# Fitting a nanobody to the helices of YciF

A helical surface poses an awkward chemical problem. Its backbone is largely busy hydrogen bonding to itself, leaving a binder to work mostly with side chains. On this face of YciF, a protein from Verrucomicrobiota, greasy leucine, methionine and phenylalanine lie among polar and charged neighbors. A partner has to cover the former without stranding the latter away from water.

The target sequence: MKLDTLQKLYTEELRDLYNAENQLLKALPKMAKAASSEELKNAFEKHLEQTKGHVERLEQVFEELGETRRVRHAVL

The starting nanobody (VHH): EVQLVESGGGLVQAGGSLRLSCAASGSISDANIIGWYRQAPGKQRVVVASILANDSLLYSNSVKGRFTISRDNAKNTVYLQMNSLKPEDTAVYYCWLMSPSTRDYWGQGTQVTVSS

Predicted complex (target, then binder):
């Protein structure tokens, strides 16, 4: 398997994950509002906090990949 | 535009089981967030089961251990298996889906009535 192909698959997987995490940022507050118990509301809010952390980490990964692509593009 | 159509509702005796299905007009995938909501007469619509995009399963305490949400992406269908049904589960059940573009879609609802 070519290295360039592995990088493309990896980047596509990360992009899909990033989109899923951003969906959670929008969905979790709505679901927490629709929760019928405080316990369920807190579970959605806990997931929301975790999701914010995941998004921050993914944004840093994309920044690193973007810098890597800029360096590779300039050499090529 | 996604259309969601629920089926499988009906009248069942307490302790019985029903399986709700939600057919989507478009493709669904692991990137979608899905849920089942219900609305009992005179009450607010509340979430009872969900599959989040990170595959986390969340249930309301009132249905935990009795209801199971699942999906079959190949059939563009979402399910809610409802076991050990109680009269308190009587409601209109709605399928809900969020797309990766964060648009919400709702089904029309299917009535579930649990008699004692």
């Amino acid at each position: 398997m070519k290295l360039d192909t592995l990088q493309k698959l990896y980047t596509e997987e990360l992009r899909d994950l990033y989109n899923a995490e951003n969906q959670l940022l929008k969905a979790l507050p709505k679901m927490a509002k629709a929760a019928s118990s405080e316990e369920l509301k807190n579970a959605f809010e806990k997931h929301l906090e975790q999701t914010k952390g995941h998004v921050e980490r993914l944004e840093q990964v994309f920044e690193e990949l973007g810098e890597t692509r800029r360096v590779r593009h300039a050499v090529l | 535009e996604v259309q969601l159509v629920e089926s499988g509702g009906g009248l069942v005796q307490a302790g019985g089981s029903l399986r709700l299905s939600c057919a989507a007009s478009g493709s669904i995938s692991d990137a979608n967030i899905i849920g089942w909501y219900r609305q009992a007469p005179g009450k607010q619509r509340v979430v009872v089961a969900s599959i989040l995009a990170n595959d986390s399963l969340l249930y309301s305490n009132s249905v935990k251990g009795r209801f199971t949400i699942s999906r079959d992406n190949a059939k563009n269908t979402v399910y809610l298996q409802m076991n050990s049904l109680k009269p308190e589960d009587t409601a209109v059940y709605y399928c809900w889906l969020m797309s990766p573009s964060t648009r919400d879609y709702w089904g029309q609802g299917t009535q579930v009535t649990v008699s004692s």

Nothing here was made or tested in a lab, so all structures and binding effects are predictions. Numbering runs sequentially along each chain rather than following an antibody scheme. A script chose the mutations, always in the nanobody, and applied them to the running best. CDR1, CDR2 and CDR3 are the nanobody's binding loops.

## A31->T

A31 sat in CDR1 of the starting nanobody, which could not be placed reliably on the target. Predicted binding went up with A31->T, and this design became the running best.

T31 grazed the target's Q23. Threonine's branched side chain may have steadied the loop, though so light a contact explains little.

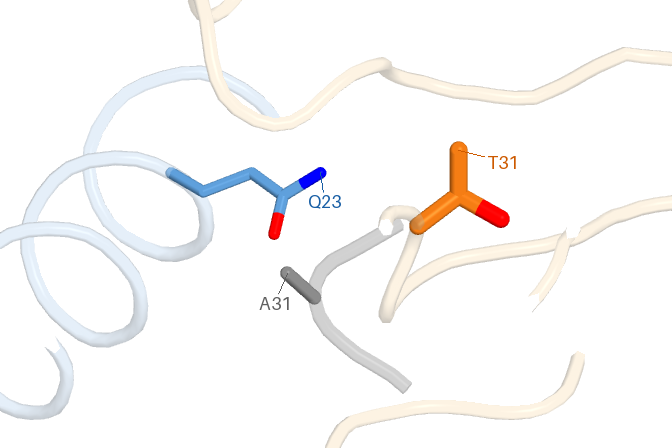
A31->T beside target Q23, with the old side chain gray, the new one orange and target residues blue. In every panel, a dashed line is a polar contact in that particular model; the discussion ignores those that don't recur across predictions.

## T31->P, S99->I and T102->G

T31 brushed target Q23, while in CDR3, S99 made a backbone hydrogen bond to Q23 and T102 rested against target K26. Modeled together, the three mutations appeared to impair binding severely.

The nanobody lost its well-defined placement. Proline restricts a backbone, glycine loosens it and isoleucine adds greasy bulk, so any of them could have disturbed the loops.

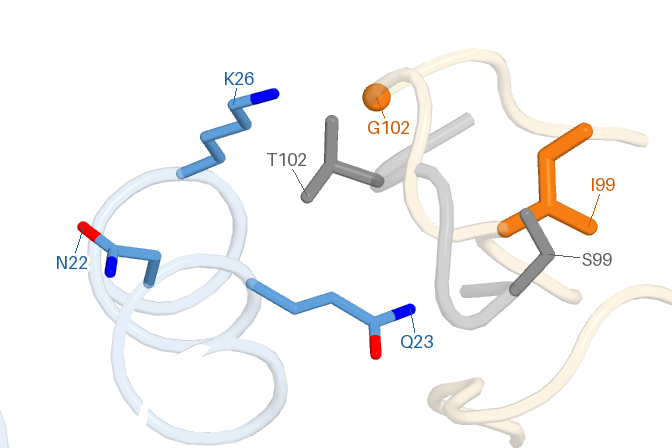
T102->G and S99->I near target N22, Q23 and K26.

## S56->Y

S56, in CDR2, only just reached the target's H47. For the S56->Y variant, computed binding was stronger than that of the running best, and the mutation was kept.

Y56 lay against H47, and the nanobody's S50 gained contact with target M31. Tyrosine probably helped by spanning a gap that serine could not fill and offering the histidine a broad aromatic surface.

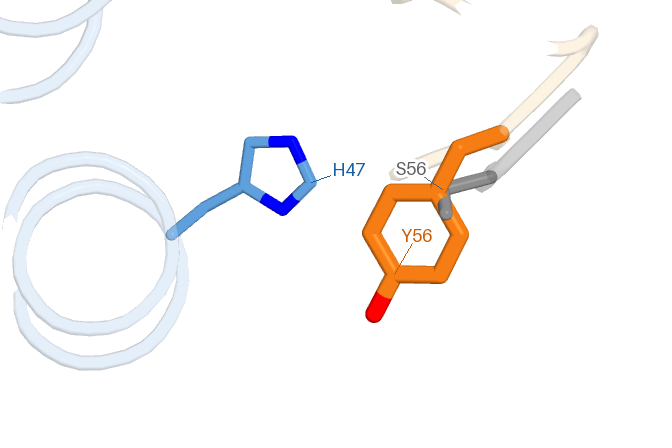
S56->Y beside target H47.

## T31->L

By now, T31 made a backbone hydrogen bond to target Q23. The prediction placed T31->L below the running best.

L31 kept that bond and gained nothing new. The contacts did not explain the drop, and threonine stayed.

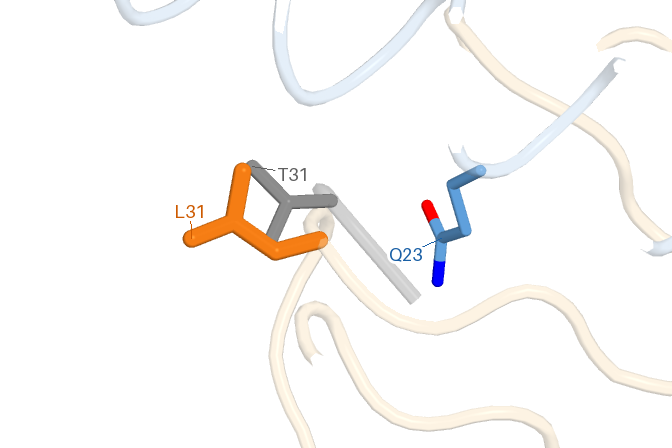
T31->L beside target Q23.

## I33->T

I33, in CDR1, nestled against the target's Q23, L24 and A27. With I33->T, the nanobody was expected to bind about as avidly as the running best, and the mutation was not adopted.

T33 hydrogen bonded to Q23 through both backbone and side chain and touched target A27 and M31. Its contact with L24 was gone, as was the bond from the nanobody's S99 to Q23. Gains and losses seem to have canceled.

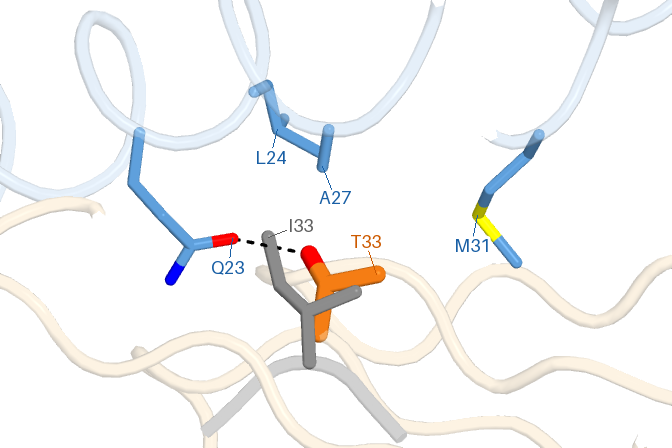
I33->T among target Q23, L24, A27 and M31.

## S99->T

S99 held target Q23 through a backbone hydrogen bond. With S99->T, predicted binding stayed about where it was, so serine remained.

T99 made the same bond. Threonine keeps serine's hydroxyl and adds only a methyl group, which apparently neither helped nor got in the way.

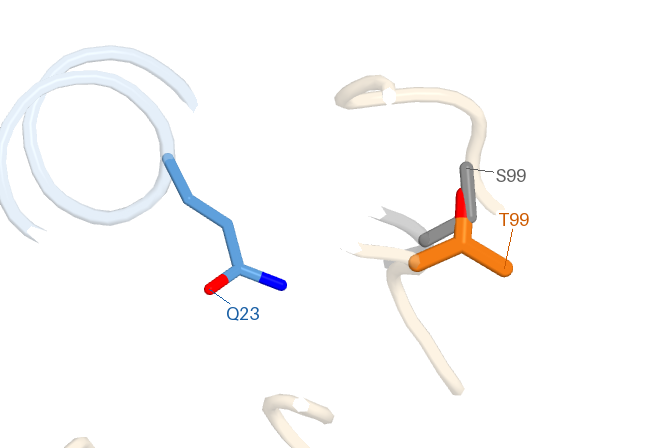
S99->T beside target Q23.

## S99->P

The same serine, with its backbone bond to target Q23, was changed to proline. In the model, S99->P appeared to impair binding.

P99 preserved the bond, but elsewhere the nanobody's T31 lost its bond to Q23, I33 left target A27 and S50 left target M31. Proline's rigid ring may have reshaped CDR3 enough to unsettle the neighboring loops.

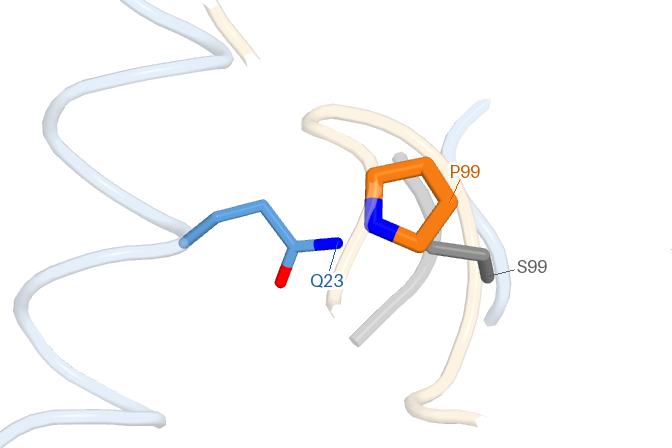
S99->P beside target Q23.

## Y56->T and S99->N

Y56 leaned on target H47, and S99 had its backbone bond to target Q23. This double variant's computed binding was far weaker than that of the running best.

Both contacts survived. The nanobody's N61 gained contact with target E39, while its S50 lost target M31. Giving up the aromatic ring is a plausible cost, given the earlier gain from tyrosine, but asparagine's share could not be separated out.

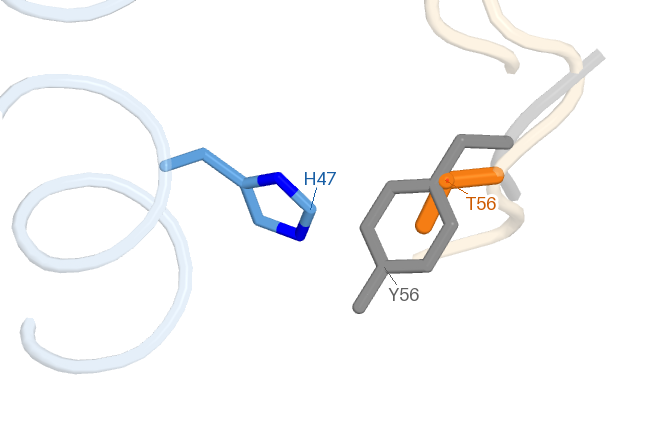
Y56->T beside target H47.

## M98->Q

M98, in CDR3, lay across the target's Q23, K26 and A27 and made a backbone hydrogen bond to Q23. The prediction put M98->Q below the running best.

Q98 merely skimmed those residues and target K30, the bond disappeared, and the nanobody's S50 lost target M31. Glutamine is about as long as methionine, but its polar tip is probably a poorer match for alanine and the hydrocarbon stems of lysines.

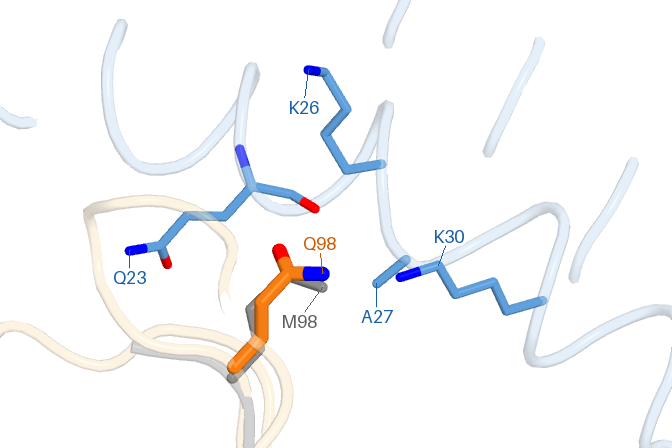
M98->Q near target Q23, K26, A27 and K30.

## T31->P, I34->V and M98->A

T31 and M98 both made backbone bonds to target Q23, with M98 also covering target K26 and A27. I34, in CDR1, lightly touched target M31. The triple mutant was expected to bind much less avidly than the running best.

No dependable binding arrangement emerged. Alanine removes most of methionine's nonpolar surface, but the proline or the shorter valine could also have contributed.

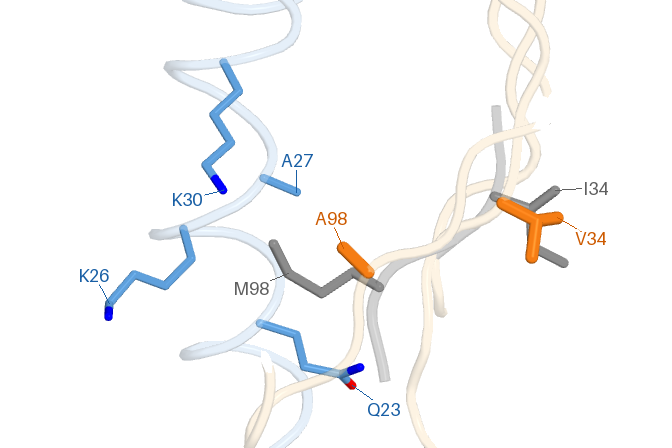
M98->A and I34->V, overlaid on the earlier design's pose, near target Q23, K26, A27 and K30.

## D104->Y

D104, in CDR3, formed a salt bridge with the target's K30. Predicted binding fell sharply with D104->Y.

The model could no longer settle on a placement. Tyrosine removes the negative charge and adds a large ring, and since this was the only mutation, the result suggests that the charge pair was an important anchor.

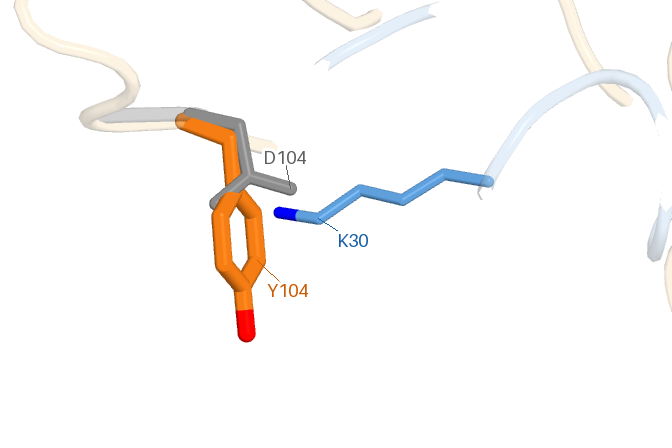
D104->Y, overlaid on the earlier design's pose, beside target K30.

## T31->L, I33->T and T102->Q

T31 had its backbone bond to target Q23, I33 touched target Q23, L24 and A27, and T102 rested on target K26. Modeled as a set, these mutations appeared to enhance binding, and all three were carried forward.

L31 kept the bond and reached target D16. T33 hydrogen bonded to Q23 and touched target A27 and M31, while Q102 settled against Q23. The nanobody's M98 and S99 gave up their backbone bonds to Q23, and its S50 lost M31.

Alone, T31->L had been unfavorable and I33->T neutral. The gain may have come from Q102, which was never tried by itself, or from the three reorganizing around Q23 together.

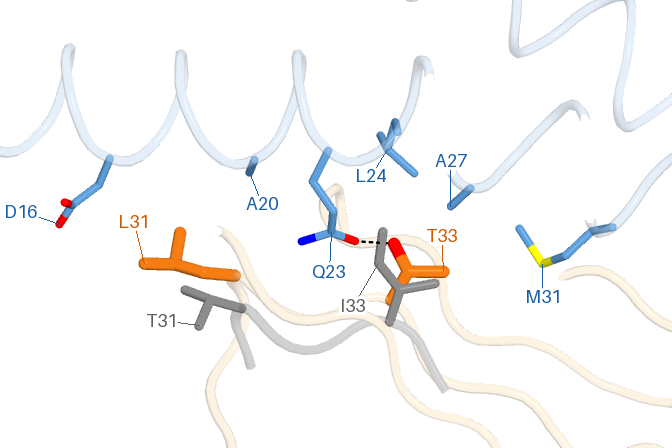
I33->T and T31->L near target D16, A20, Q23, L24, A27 and M31.

## S99->T in the new background

S99 now only brushed target Q23. The S99->T variant's computed binding was on par with that of the running best, which stayed unchanged.

T99 made the same faint contact. Once again, the two small hydroxyl-bearing side chains looked interchangeable.

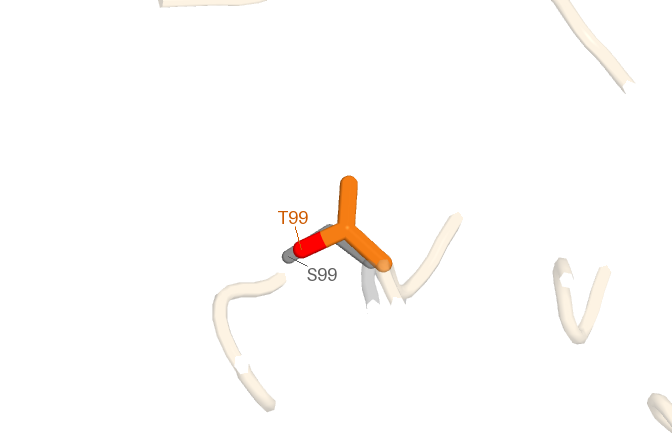
S99->T, with no target residue close enough to be drawn.

## L52->V

L52, in CDR2, sat in a largely hydrophobic patch formed by the target's L24, L28, M31 and H47. The prediction placed L52->V below the running best.

Of those residues, V52 held only L28. The nanobody's L31 traded target D16 for A20, its S50 met target F44, and its T33 lost the backbone bond to target Q23. Valine was probably too short to fill the patch.

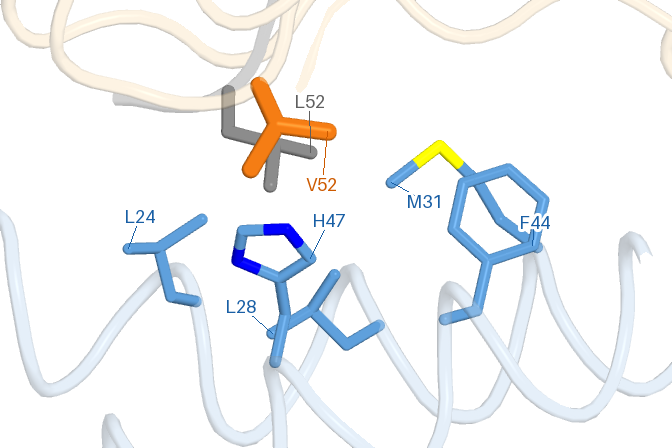
L52->V facing target L24, L28, M31, F44 and H47.

## L52->W and P100->V

L52 occupied that same patch, while P100, in CDR3, grazed the target's N19 and Q23. With both mutations, the nanobody was expected to bind more avidly, and it became the running best.

W52 kept leucine's partners and added target F44, whereas V100 only skimmed Q23. The nanobody's L58 gained target L40 and its D104 drew against target K30, though its T33 lost target M31 and its A53 lost target L24. Tryptophan's broad ring is the likelier contributor, consistent with the loss on shrinking this position, but neither mutation was tried alone.

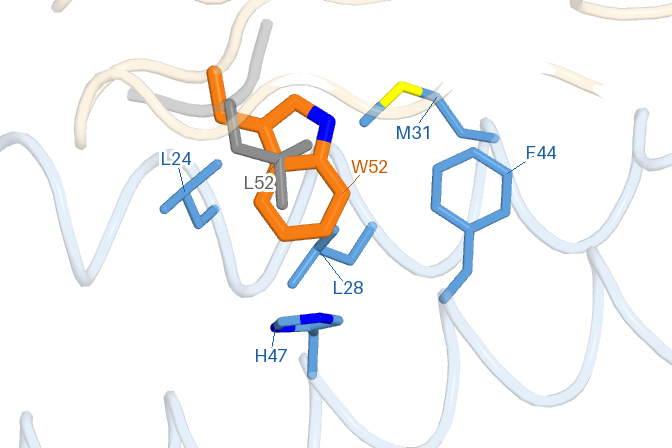
L52->W facing target L24, L28, M31, F44 and H47.

## S99->K

S99 still had just a glancing contact with target Q23. Predicted binding dropped steeply with S99->K.

The nanobody shifted on the target, leaving K99 faintly touching target H54. Both the T33 backbone bond and the Q102 contact with Q23 were lost. A long, positive side chain may be hard to accommodate here, perhaps because target lysines lie near CDR3.

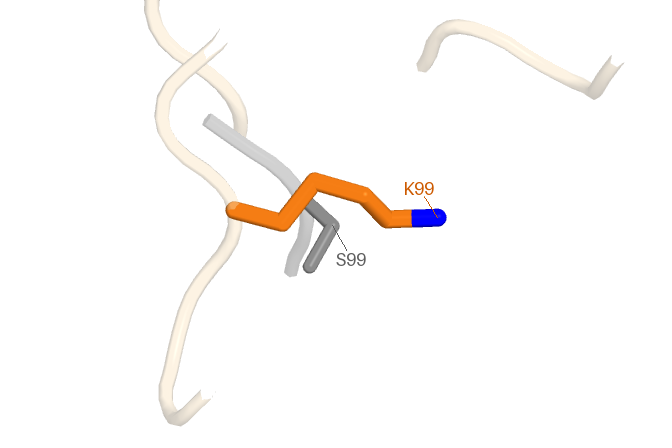
S99->K, with the old binder overlaid on the new pose and no target residue close enough to be drawn.

## L31->M, S99->F and V100->S

L31 touched target D16 and made a backbone bond to target Q23, which S99 and V100 both brushed. In the model, this combination appeared to impair binding badly.

No trustworthy placement was found. A bulky phenylalanine would fit the pattern of position 99 preferring small residues, although the other two mutations remain suspects.

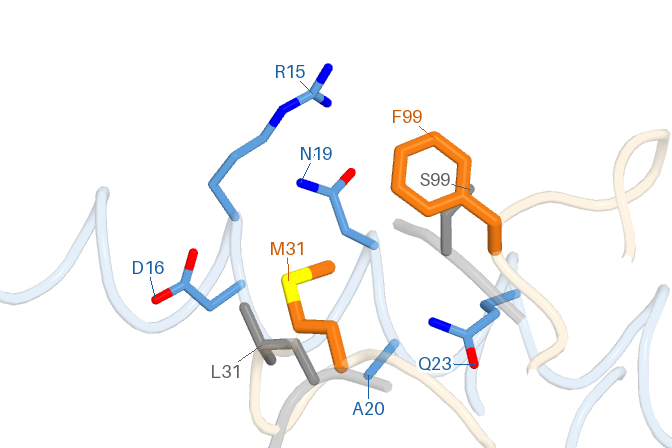
L31->M and S99->F, overlaid on the earlier design's pose, near target R15, D16, N19, A20 and Q23.

## L31->G and Q102->T

L31 contacted target D16 and Q23, and Q102 also lay against Q23. This variant's computed binding was much weaker than that of the running best.

Its position on the target became uncertain. Glycine removes the side chain that reached D16, and threonine shortens the one that reached Q23. Threonine had served at 102 in earlier designs, which points toward glycine, but the surroundings had since changed.

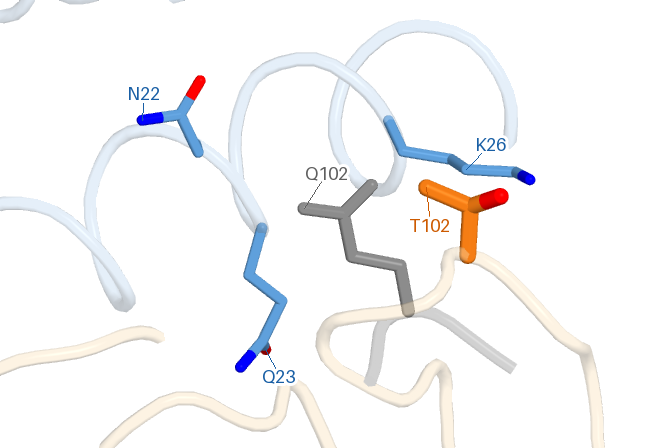
Q102->T, overlaid on the earlier design's pose, near target N22, Q23 and K26.

## L31->R, Y59->L and M98->T

L31 met target D16 and Q23, CDR2's Y59 grazed target L40, and M98 stretched over target Q23, K26, A27 and K30. The prediction put this design far below the running best.

It had no convincing bound arrangement. Arginine might in principle pair with D16, but no benefit showed. Losing methionine's long nonpolar chain could have hurt, though the three effects cannot be untangled.

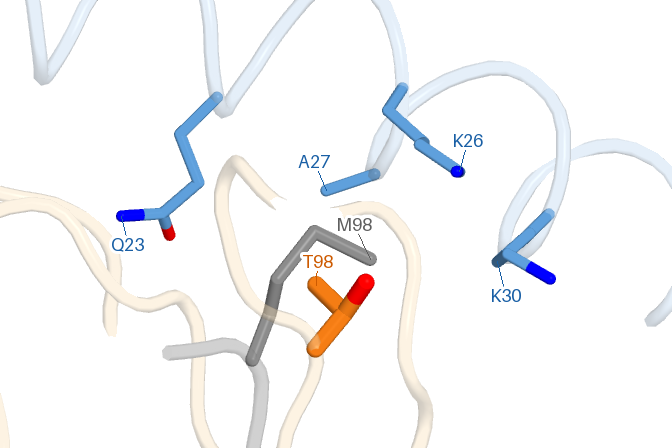
M98->T, overlaid on the earlier design's pose, near target Q23, K26, A27 and K30.

## What this target wants

The best design overall carried A31->L, I33->T, L52->W, S56->Y, P100->V and T102->Q. Its interface was modeled with confidence, and its predicted binding was far better than that of the start.

Its sequence: EVQLVESGGGLVQAGGSLRLSCAASGSISDLNTIGWYRQAPGKQRVVVASIWANDYLLYSNSVKGRFTISRDNAKNTVYLQMNSLKPEDTAVYYCWLMSVSQRDYWGQGTQVTVSS

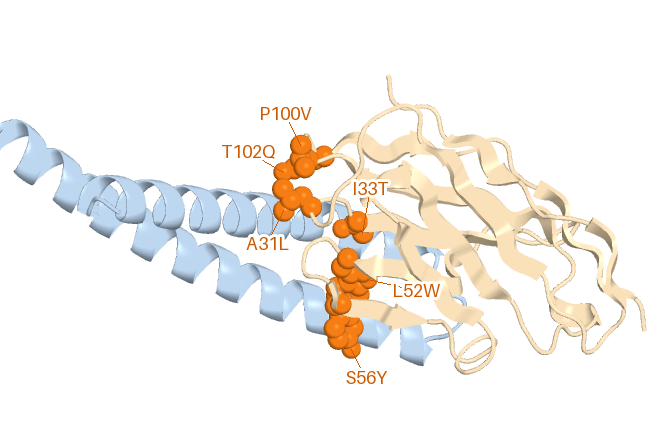
The whole final complex, with the target pale blue, the binder pale orange and side chains that differ from the start shown as orange spheres.

The predictions favor aromatic bulk in CDR2. The nanobody's W52 covered the hydrophobic patch of target L24, L28, M31, F44 and H47, and its Y56 lay against H47 and hydrogen bonded to it. In CDR3, they favor a long nonpolar methionine at 98, across target Q23, K26, A27 and K30, and a negative aspartate at 104 to pair with K30.

Target Q23 was the polar hub, engaged by the backbone of the nanobody's L31, the hydrogen bonds of T33 and the side chain of Q102. Those three were favored as a set and are best carried together.

Other nanobody contacts were never varied, so their preferences are unknown. They included W96 on target A27 and M31, L58 on target L40 and F44, and the framework's Y37, V46, V47 and N61 along target A34, S36, E39 and F44.

The predictions argue against shrinking position 52, putting a polar side chain at 98 or replacing the charge at 104 with a ring. Position 99 tolerated serine or threonine but fared worse with proline or lysine, a reminder that even a residue with little target contact can affect how the whole nanobody sits.